# Reading side-chain swaps in a minibinder

The target is a ThuA-like domain-containing protein.

Target sequence: MTTVQKAFALIGDRYHNADYIRTALGKTLVRDHGLAIDFSDEVTQLNADTLEQYPMLIIFRDGMLWPDGYGPSAHYPGVDPQAEAVSDPAVPLLTPNSMPWITPAQGQAVRAYVEAGGAALFYHNSTYISPYNEDFRHVQGSVTEGHPAVRPYRVEMTNKKHPITRDVDDFVVTDEQHFMAYDKDPDHVLAESVNDDGHTFKELGSRCQAAWAYDYGKGRVTYLAPGHTVPALWNPEYEKMQHNAVRWLLRQV

Starting minibinder: MDEELTPEQYKTMKKAVKFGLEDIEKADLTDEERKFLVEIMKEFAKISPEFKKIYKDPIKKLE

Predicted structure:
């Protein structure tokens, strides 16, 4: 009898709505790979009692509580990336103000979970939680430095000896190239994003870490940077990389 | 803040952000909601000089 592994996934914010994330991961991780996922966009569910029920945690959202539904969303092919976000009912823009949501207890819960053997898969904009919580940053491994607008960039495998990248070729996505200050050992970096068209971002250049993986206490951590668009998340090489990450995180390879 | 947010506290934060912090003194808040918002905004103000500037006025308006 094959036991289906189950993940808790905290997903969705103003700029990365839960709908496209459920769609993308529902195909790649649930249907194609067989991971069961309980999705949530309610930040209060990130707590020790919830986490102890799951062998795996997925974080795919930023660190801010936003006032109204989801902002502009161009996560699907053929949608203008500057188009207004669509919700039902429509949510009027009342204010740009937001608040951090992660508490010290929540950061401690994530850290303790992974130290005790939990698997944590951080996507894309999870680097935006780190400014508000030192325990979370320590587990996740970085803090955001921002990103340019959606554009093509190459994801280059910089370490092909790791199970996550061993059979993954370099690929191109049209997505947000997220830049971050990476905190951990450079030897844990598995891939880098590269802008080959000469574009640079602030003083950070055209290249940044795009994936890493490391043991953390008794558990494991992986970060995967592309995640703004469904075409990027469904890129065949990136889907392979995501499958491999789940296997490695759950000690299946 | 050392404790996890309760569902009521989370709803209070969503209410405040949706209403708008610039005019937060005009929002229909109970005394408990006001006290909580002041407390949590003071915690946010400690995160960075930028957050200190953002939350200074809303805190003053609700105190």
């Amino acid at each position: 009898m094959t036991t289906v592994q189950k993940a808790f996934a905290l997903i969705g914010d103003r700029y990365h709505n839960a709908d496209y994330i459920r769609t993308a991961l529902g195909k790649t991780l649930v249907r194609d790979h067989g991971l069961a996922i309980d999705f949530s966009d309610e930040v209060t569910q990130l707590n020790a009692d919830t986490l102890e029920q799951y062998p795996m945690l997925i974080i795919f959202r930023d660190g801010m509580l936003w006032p109204d539904g989801y902002g502009p969303s161009a996560h699907y092919p053929g949608v203008d990336p500057q188009a207004e976000a669509v919700s039902d009912p429509a949510v009027p823009l009342l204010t740009p103000n937001s608040m951090p949501w992660i508490t010290p207890a929540q950061g401690q819960a994530v850290r303790a979970y992974v130290e005790a053997g939990g698997a944590a898969l951080f996507y894309h904009n999870s680097t935006y939680i780190s400014p508000y919580n030192e325990d979370f940053r320590h587990v996740q491994g970085s803090v955001t430095e921002g990103h340019p607008a959606v554009r093509p960039y190459r994801v280059e495998m910089t370490n092909k000896k790791h199970p996550i990248t061993r059979d993954v070729d370099d690929f191109v996505v049209t997505d947000e190239q997220h830049f971050m200050a990476y905190d951990k050992d450079p030897d844990h970096v598995l891939a880098e994003s590269v802008n080959d068209d000469g574009h640079t971002f602030k003083e950070l250049g055209s290249r940044c870490q795009a994936a890493w993986a490391y043991d953390y206490g008794k558990g494991r951590v992986t970060y995967l940077a592309p995640g703004h668009t469904v075409p990027a998340l469904w890129n065949p090489e990136y889907e392979k990389m995501q499958h491999n990450a789940v296997r490695w995180l759950l000690r299946q390879v | 803040m050392d404790e996890e947010l309760t569902p009521e506290q989370y709803k209070t934060m969503k209410k405040a952000v949706k209403f708008g912090l610039e005019d937060i003194e005009k929002a229909d808040l109970t005394d408990e909601e006001r006290k909580f918002l002041v407390e949590i905004m003071k915690e946010f103000a400690k995160i960075s000089p930028e957050f200190k500037k953002i939350y200074k006025d809303p805190i003053k308006k609700l105190e």

Nothing here is measured: every structure and every outcome is a computed prediction.

## 1. Positions 10 and 18

Consider p.Tyr10Ile with p.Lys18Tyr, which tend to worsen predicted binding. Neither this design nor the starting one, our baseline, has a reliable placement on the target, so contacts cannot explain the difference.

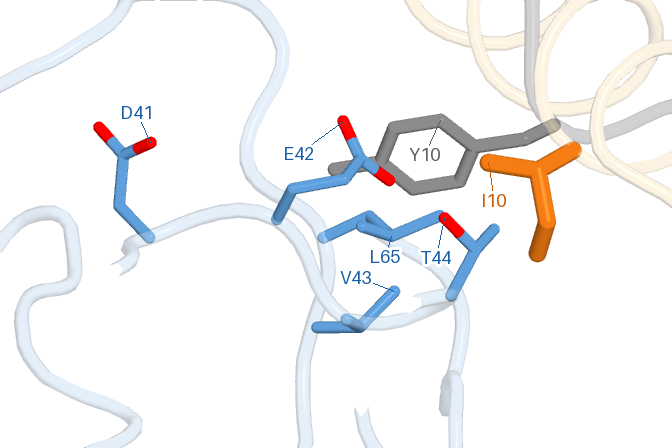
p.Tyr10Ile near target Glu42, Val43, Thr44 and Leu65, with the old side chain gray, the new one orange and target residues blue. The close-ups each come from a single predicted structure, whose polar contacts are dashed; the description keeps to bonds found in a majority of the models.

## 2. Positions 13, 14 and 44

Placed in the baseline, p.Met13Ile, p.Lys14Val and p.Phe44Trp shift predicted binding unfavorably. The swaps add branching and bulk, and the pose stays uncertain.

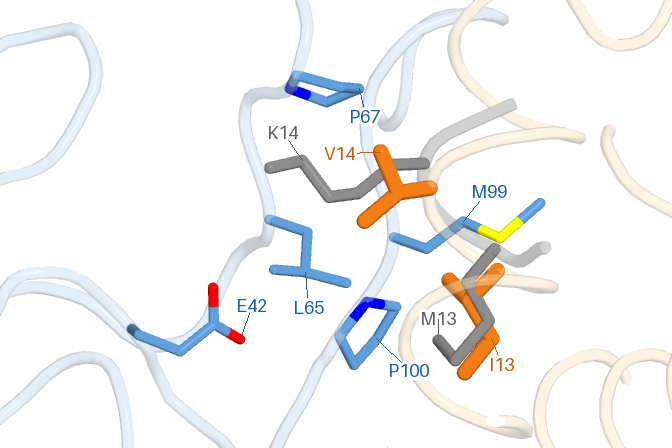
p.Met13Ile and p.Lys14Val with target Glu42, Leu65 and Met99.

## 3. Positions 5, 20 and 44

With p.Leu5His, p.Gly20Asp and p.Phe44Ile, modelled binding comes out weaker than the baseline's. Again there is no dependable interface to interpret.

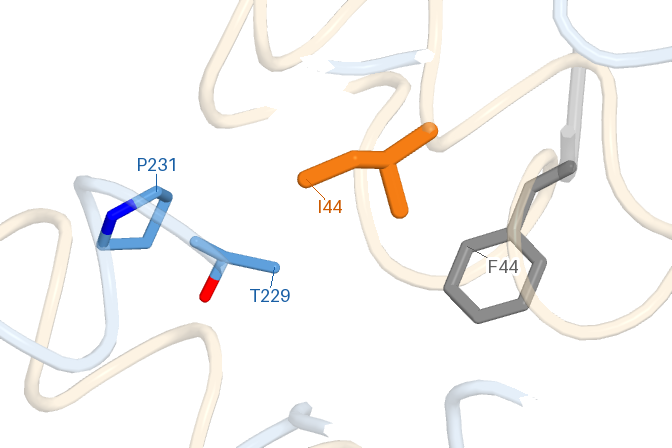
p.Phe44Ile with target Thr229 and Pro231, the old binder overlaid on the new pose.

## 4. Positions 17, 22 and 51

Consider p.Val17Ala, p.Glu22Val and p.Phe51His, which together lower predicted affinity. Both helices concerned give up hydrophobic surface, but without a trustworthy pose the cause remains open.

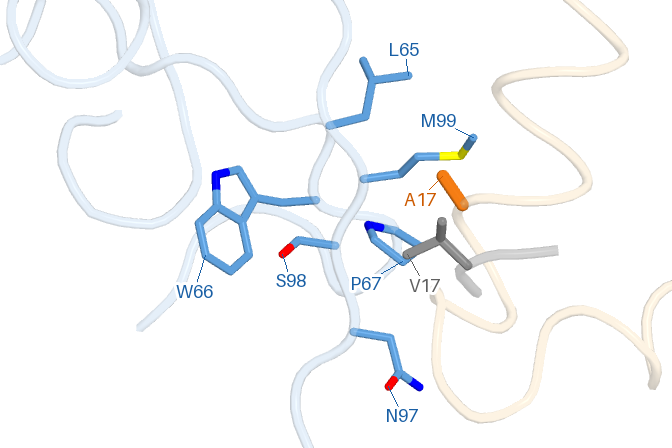
p.Val17Ala with target Leu65, Trp66 and Pro67.

## 5. Positions 13 and 22

Introducing p.Met13Lys and p.Glu22Asp moves computed binding in an unfavorable direction. The placement is still unresolved, and the starting sequence remains the baseline.

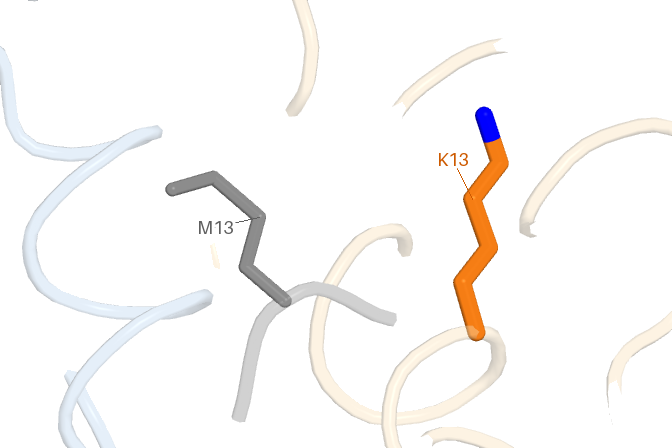
p.Met13Lys, the old binder overlaid on the new pose, with no target residue near enough to draw.

## 6. Positions 21 and 54

With p.Leu21Phe and p.Ile54Arg, predicted binding comes out far stronger, and a credible pose appears. Phe21, in a binder loop, rests against target Pro96, Asn97 and Met99 and makes a backbone hydrogen bond to Asn97. Arg54, in the third helix, lies along target Thr95 and Pro96, hydrogen-bonding to the Thr95 backbone and to Ser98.

A flat ring and a long hydrogen-bond donor plausibly suit a loop offering both proline surface and polar groups, though their contributions cannot be separated. Both swaps enter the baseline.

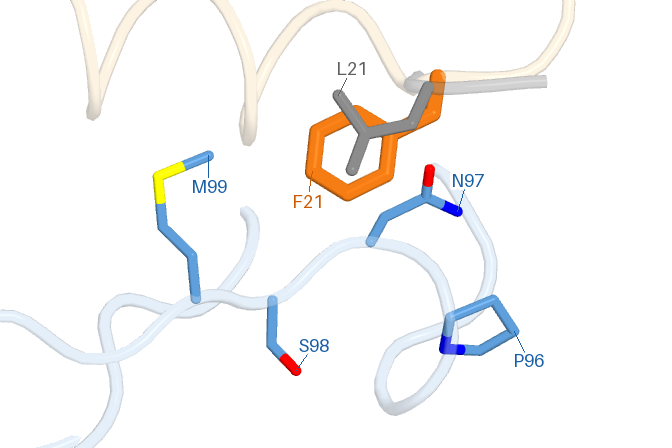
p.Leu21Phe with target Pro96, Asn97, Ser98 and Met99.

## 7. Positions 20 and 21

Consider p.Gly20His with p.Phe21Ser, which tend to weaken modelled binding. His20 reaches target Pro92 and Pro96, and Ser21 hydrogen-bonds to target Asn97, but the phenyl ring's packing is gone. Binder Lys18 also loses its salt bridge to target Asp68. The new contacts apparently fail to repay these losses.

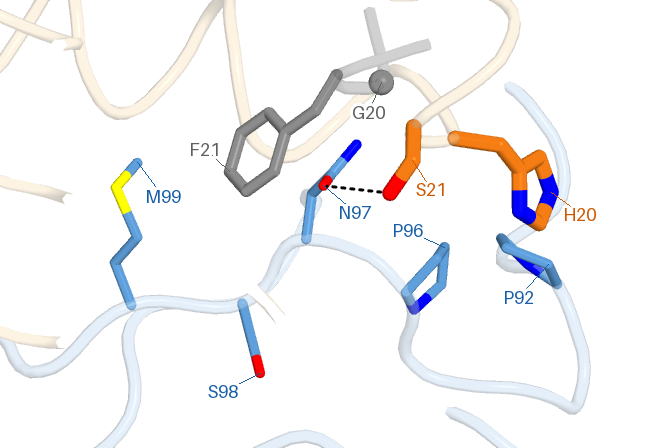
p.Phe21Ser and p.Gly20His with target Pro92, Pro96, Asn97 and Met99.

## 8. Positions 4 and 44

Placed in the baseline, p.Glu4Phe and p.Phe44Trp shift expected binding unfavorably. Glu4 lies against target Asn47 and Ala105, whereas Phe4 only grazes target Thr103. Trp44 keeps target Pro100 but trades Met99 for Tyr132. Binder Arg54 lets go of target Thr95 and Pro96, suggesting that the added bulk disturbs the fit further away.

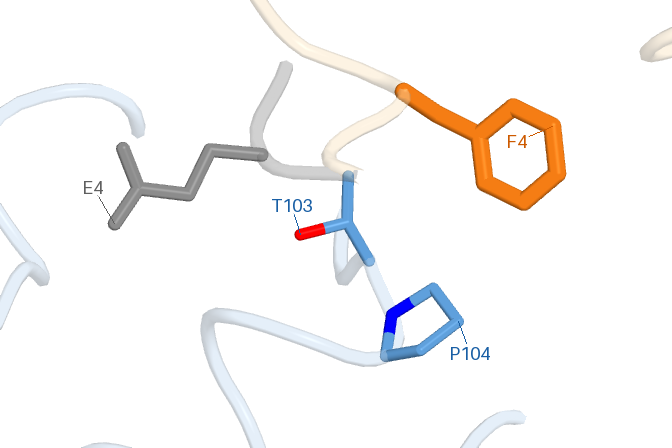
p.Glu4Phe with target Thr103 and Pro104, the old binder overlaid on the new pose.

## 9. Positions 5, 6 and 54

With p.Leu5Tyr, p.Thr6Arg and p.Arg54Gln, predicted binding comes out far weaker. Tyr5 touches target Thr103 as leucine does, and neither residue at binder position 6 makes a lasting contact. The shorter Gln54 replaces arginine's network with a hydrogen bond to the target Pro96 backbone, while binder Phe21 slips off that proline. Despite new contacts elsewhere, losing arginine is the likeliest cause, though it is not isolated.

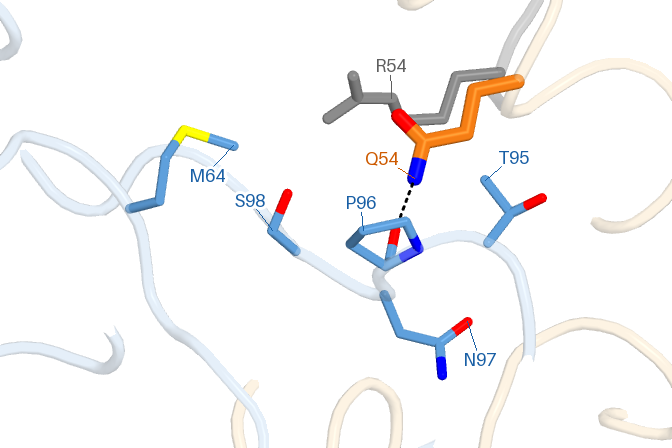
p.Arg54Gln with target Thr95, Pro96, Asn97 and Ser98.

## 10. Position 55

Consider p.Tyr55Arg, which tends to worsen computed binding. Arginine preserves tyrosine's hydrogen bond to the target Ser98 backbone but not its packing against Met99. Binder Val17, Phe21 and Phe51 also shed contacts, although positions 44 and 48 gain target Tyr132. The hydrogen bond alone seems insufficient here.

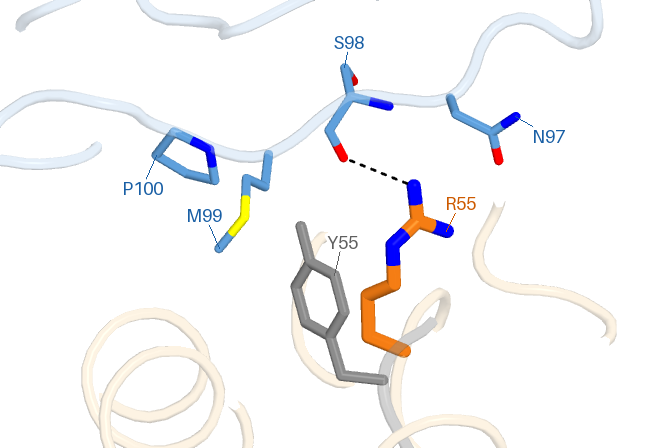
p.Tyr55Arg with target Ser98, Met99 and Pro100.

## 11. Position 22

In the baseline, p.Glu22Ala leaves predicted binding about where it was. Either side chain only brushes target Asn97, so this loop position probably contributes little. Glu22 stays.

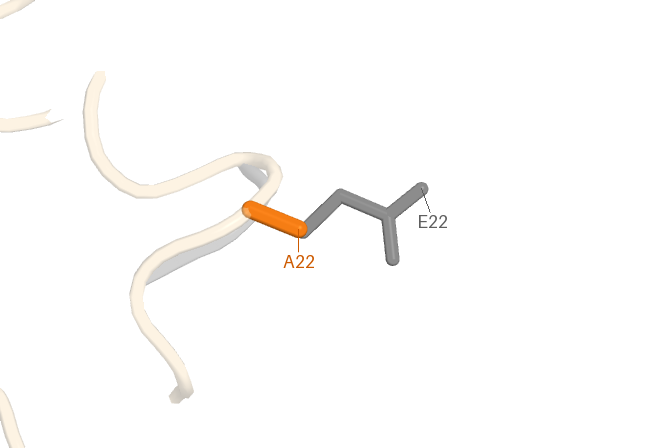
p.Glu22Ala, with no target residue near enough to draw.

## 12. Positions 3, 18 and 51

With p.Glu3Asp, p.Lys18Arg and p.Phe51Leu, modelled binding comes out stronger. Asp3 remains at the fringe. Arg18 leans on target Pro67, giving up lysine's salt bridge to Asp68. The smaller Leu51 keeps target Tyr132 but releases Met64 and Pro100, and binder Arg54 gains a hydrogen bond to the target Ser98 backbone.

The third helix may settle more comfortably, but no single swap can claim the gain. All three join the baseline.

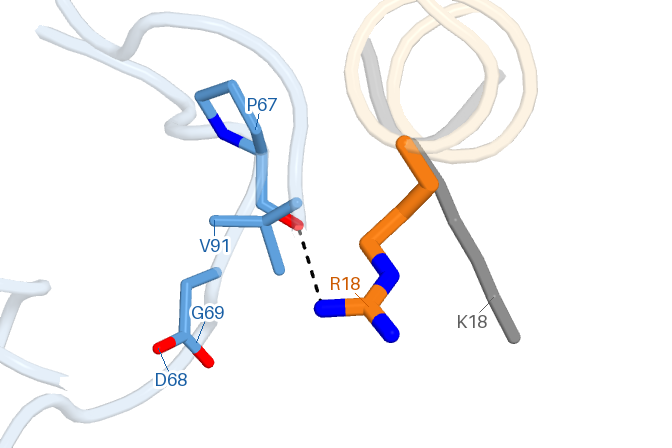
p.Lys18Arg with target Pro67, Asp68, Gly69 and Val91.

## 13. Positions 18 and 47

Consider p.Arg18Lys with p.Ile47Tyr, which reduce predicted affinity. Lys18 restores the salt bridge to target Asp68. Tyr47, however, loses isoleucine's packing on target Tyr132 and scarcely reaches Pro131, while binder Val17, Phe21 and Arg54 each loosen their hold on the target's Pro96–Ser98 stretch. The larger ring may fit poorly at the end of the second helix.

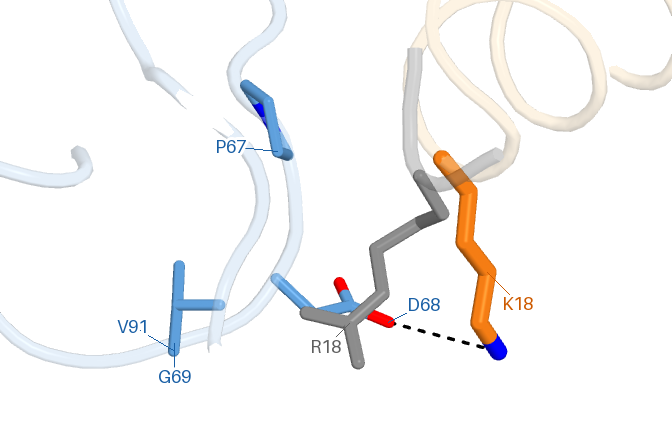
p.Arg18Lys with target Pro67, Asp68, Gly69 and Val91.

## 14. Position 55

Placed in the baseline, p.Tyr55Ile shifts expected binding sharply for the worse. Isoleucine cannot supply a side-chain hydrogen bond to target Ser98 and makes no stable target contact. Binder Met41 and Phe44 also lose target Met99, and Arg54 loses a hydrogen bond to Ser98. Together with design 10, this suggests that tyrosine works through both its ring and its hydroxyl.

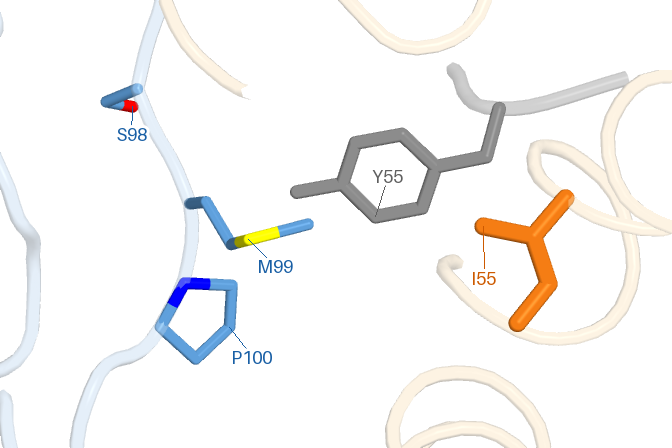
p.Tyr55Ile with target Ser98, Met99 and Pro100.

## 15. Positions 13, 18 and 44

With p.Met13Val, p.Arg18Lys and p.Phe44Asp, computed binding comes out far weaker, and the pose becomes unreliable. In the baseline, Met13 spans target Leu65 and Met99, Arg18 meets Pro67, and Phe44 covers Met99 and Pro100. Shortening the methionine and putting a carboxylate beside this nonpolar patch could each do harm.

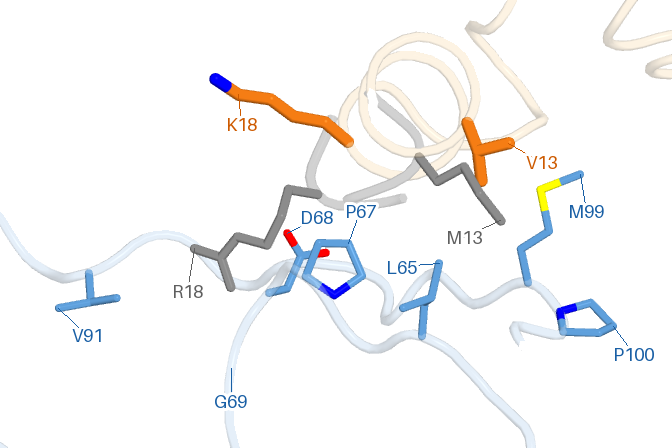
p.Met13Val and p.Arg18Lys with target Leu65, Pro67, Asp68 and Met99.

## 16. Position 44

Consider p.Phe44Lys, which tends to improve predicted binding. Phenylalanine lies against target Met99 and Pro100. Lysine keeps the Pro100 contact and adds hydrogen bonds to the backbone of target Pro100 and Ile102. Binder Leu51 gains Pro100 too, while Val17 and Phe21 give up some packing.

Lysine's amine can donate to backbone carbonyls, as the side chains of Phe, Ile and Asp cannot, and its flexible chain probably reaches them more easily than Trp. This lone swap is carried into the baseline.

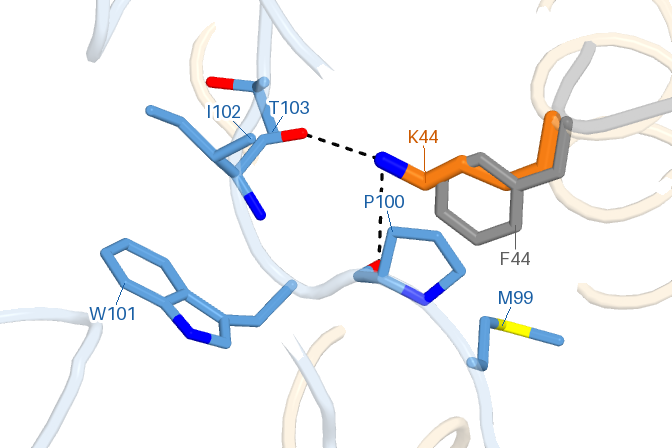
p.Phe44Lys with target Met99, Pro100, Trp101 and Ile102.

## 17. Positions 18 and 22

Added to the baseline, p.Arg18Lys and p.Glu22Ala leave modelled binding roughly unchanged. Lys18 merely skims target Pro67 and Pro92, where arginine packs against Pro67, and position 22 remains marginal. Since p.Glu22Ala alone was neutral, position 18 seems to accept either basic residue. The baseline stands.

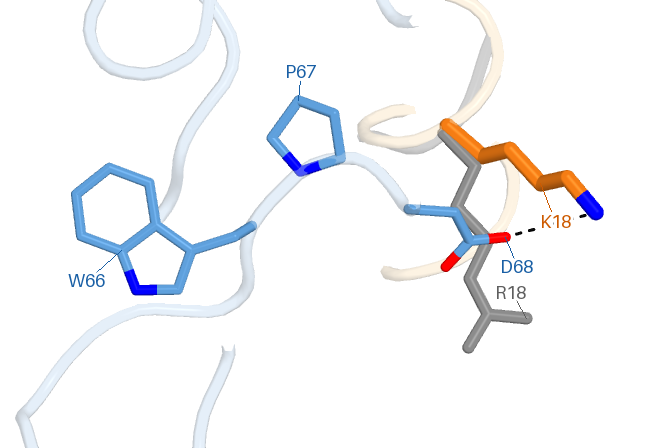
p.Arg18Lys with target Trp66, Pro67 and Asp68.

## 18. Positions 13, 14 and 54

With p.Met13Phe, p.Lys14Asn and p.Arg54Tyr, predicted binding comes out far weaker, with no dependable pose. The swaps replace Met13 against target Leu65 and Met99, Lys14 in its salt bridge to target Glu42, and Arg54 along target Thr95, Pro96 and Ser98. Any of these losses could be responsible.

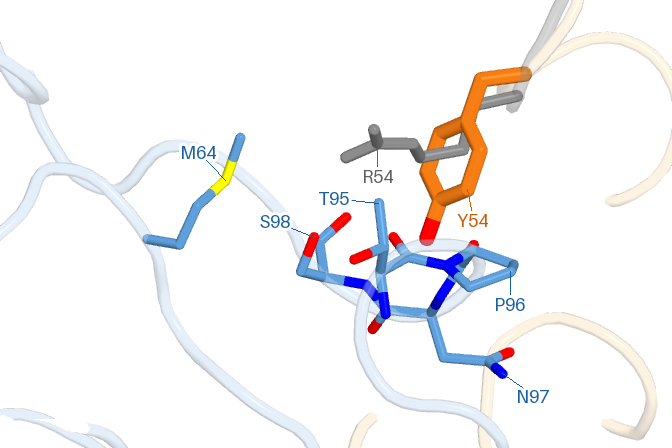
p.Arg54Tyr with target Thr95, Pro96 and Ser98, the variant overlaid on the baseline's pose.

## What the predictions favor

Design 16 is the best overall, with a confidently modelled interface and far stronger predicted binding than the start. It carries p.Glu3Asp, p.Lys18Arg, p.Leu21Phe, p.Phe44Lys, p.Phe51Leu and p.Ile54Arg.

Final minibinder: MDDELTPEQYKTMKKAVRFGFEDIEKADLTDEERKFLVEIMKEKAKISPELKKRYKDPIKKLE

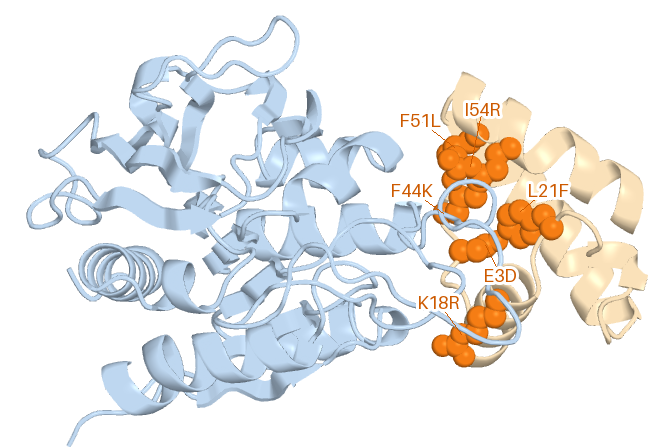
The final complex, with the target pale blue, the binder pale orange and side chains that differ from the start as orange spheres.

The predictions favor side chains that both pack against the target's Thr95–Ile102 loop and hydrogen-bond to its backbone: lysine at binder position 44, arginine at 54 and tyrosine at 55. Single swaps support 44 and 55, whereas the case for arginine at 54, and for an aromatic ring at 21, rests on combined changes.

Around these, the modelled interface uses binder Tyr10 against target Val43, Thr44 and Trp101, and Lys14 opposite target Glu42. Nonpolar binder residues Met13, Val17 and Met41 cover the target's Leu65–Pro67 stretch and Met99, while aliphatic Ile47 and Leu51 meet target Tyr132. Binder positions 18 and 22 allow some freedom.

The predictions argue against replacing Tyr55 and, less directly, against losing Phe21, Arg54 or Met13, adding bulky rings at 44 or 47, or placing an acid at 44.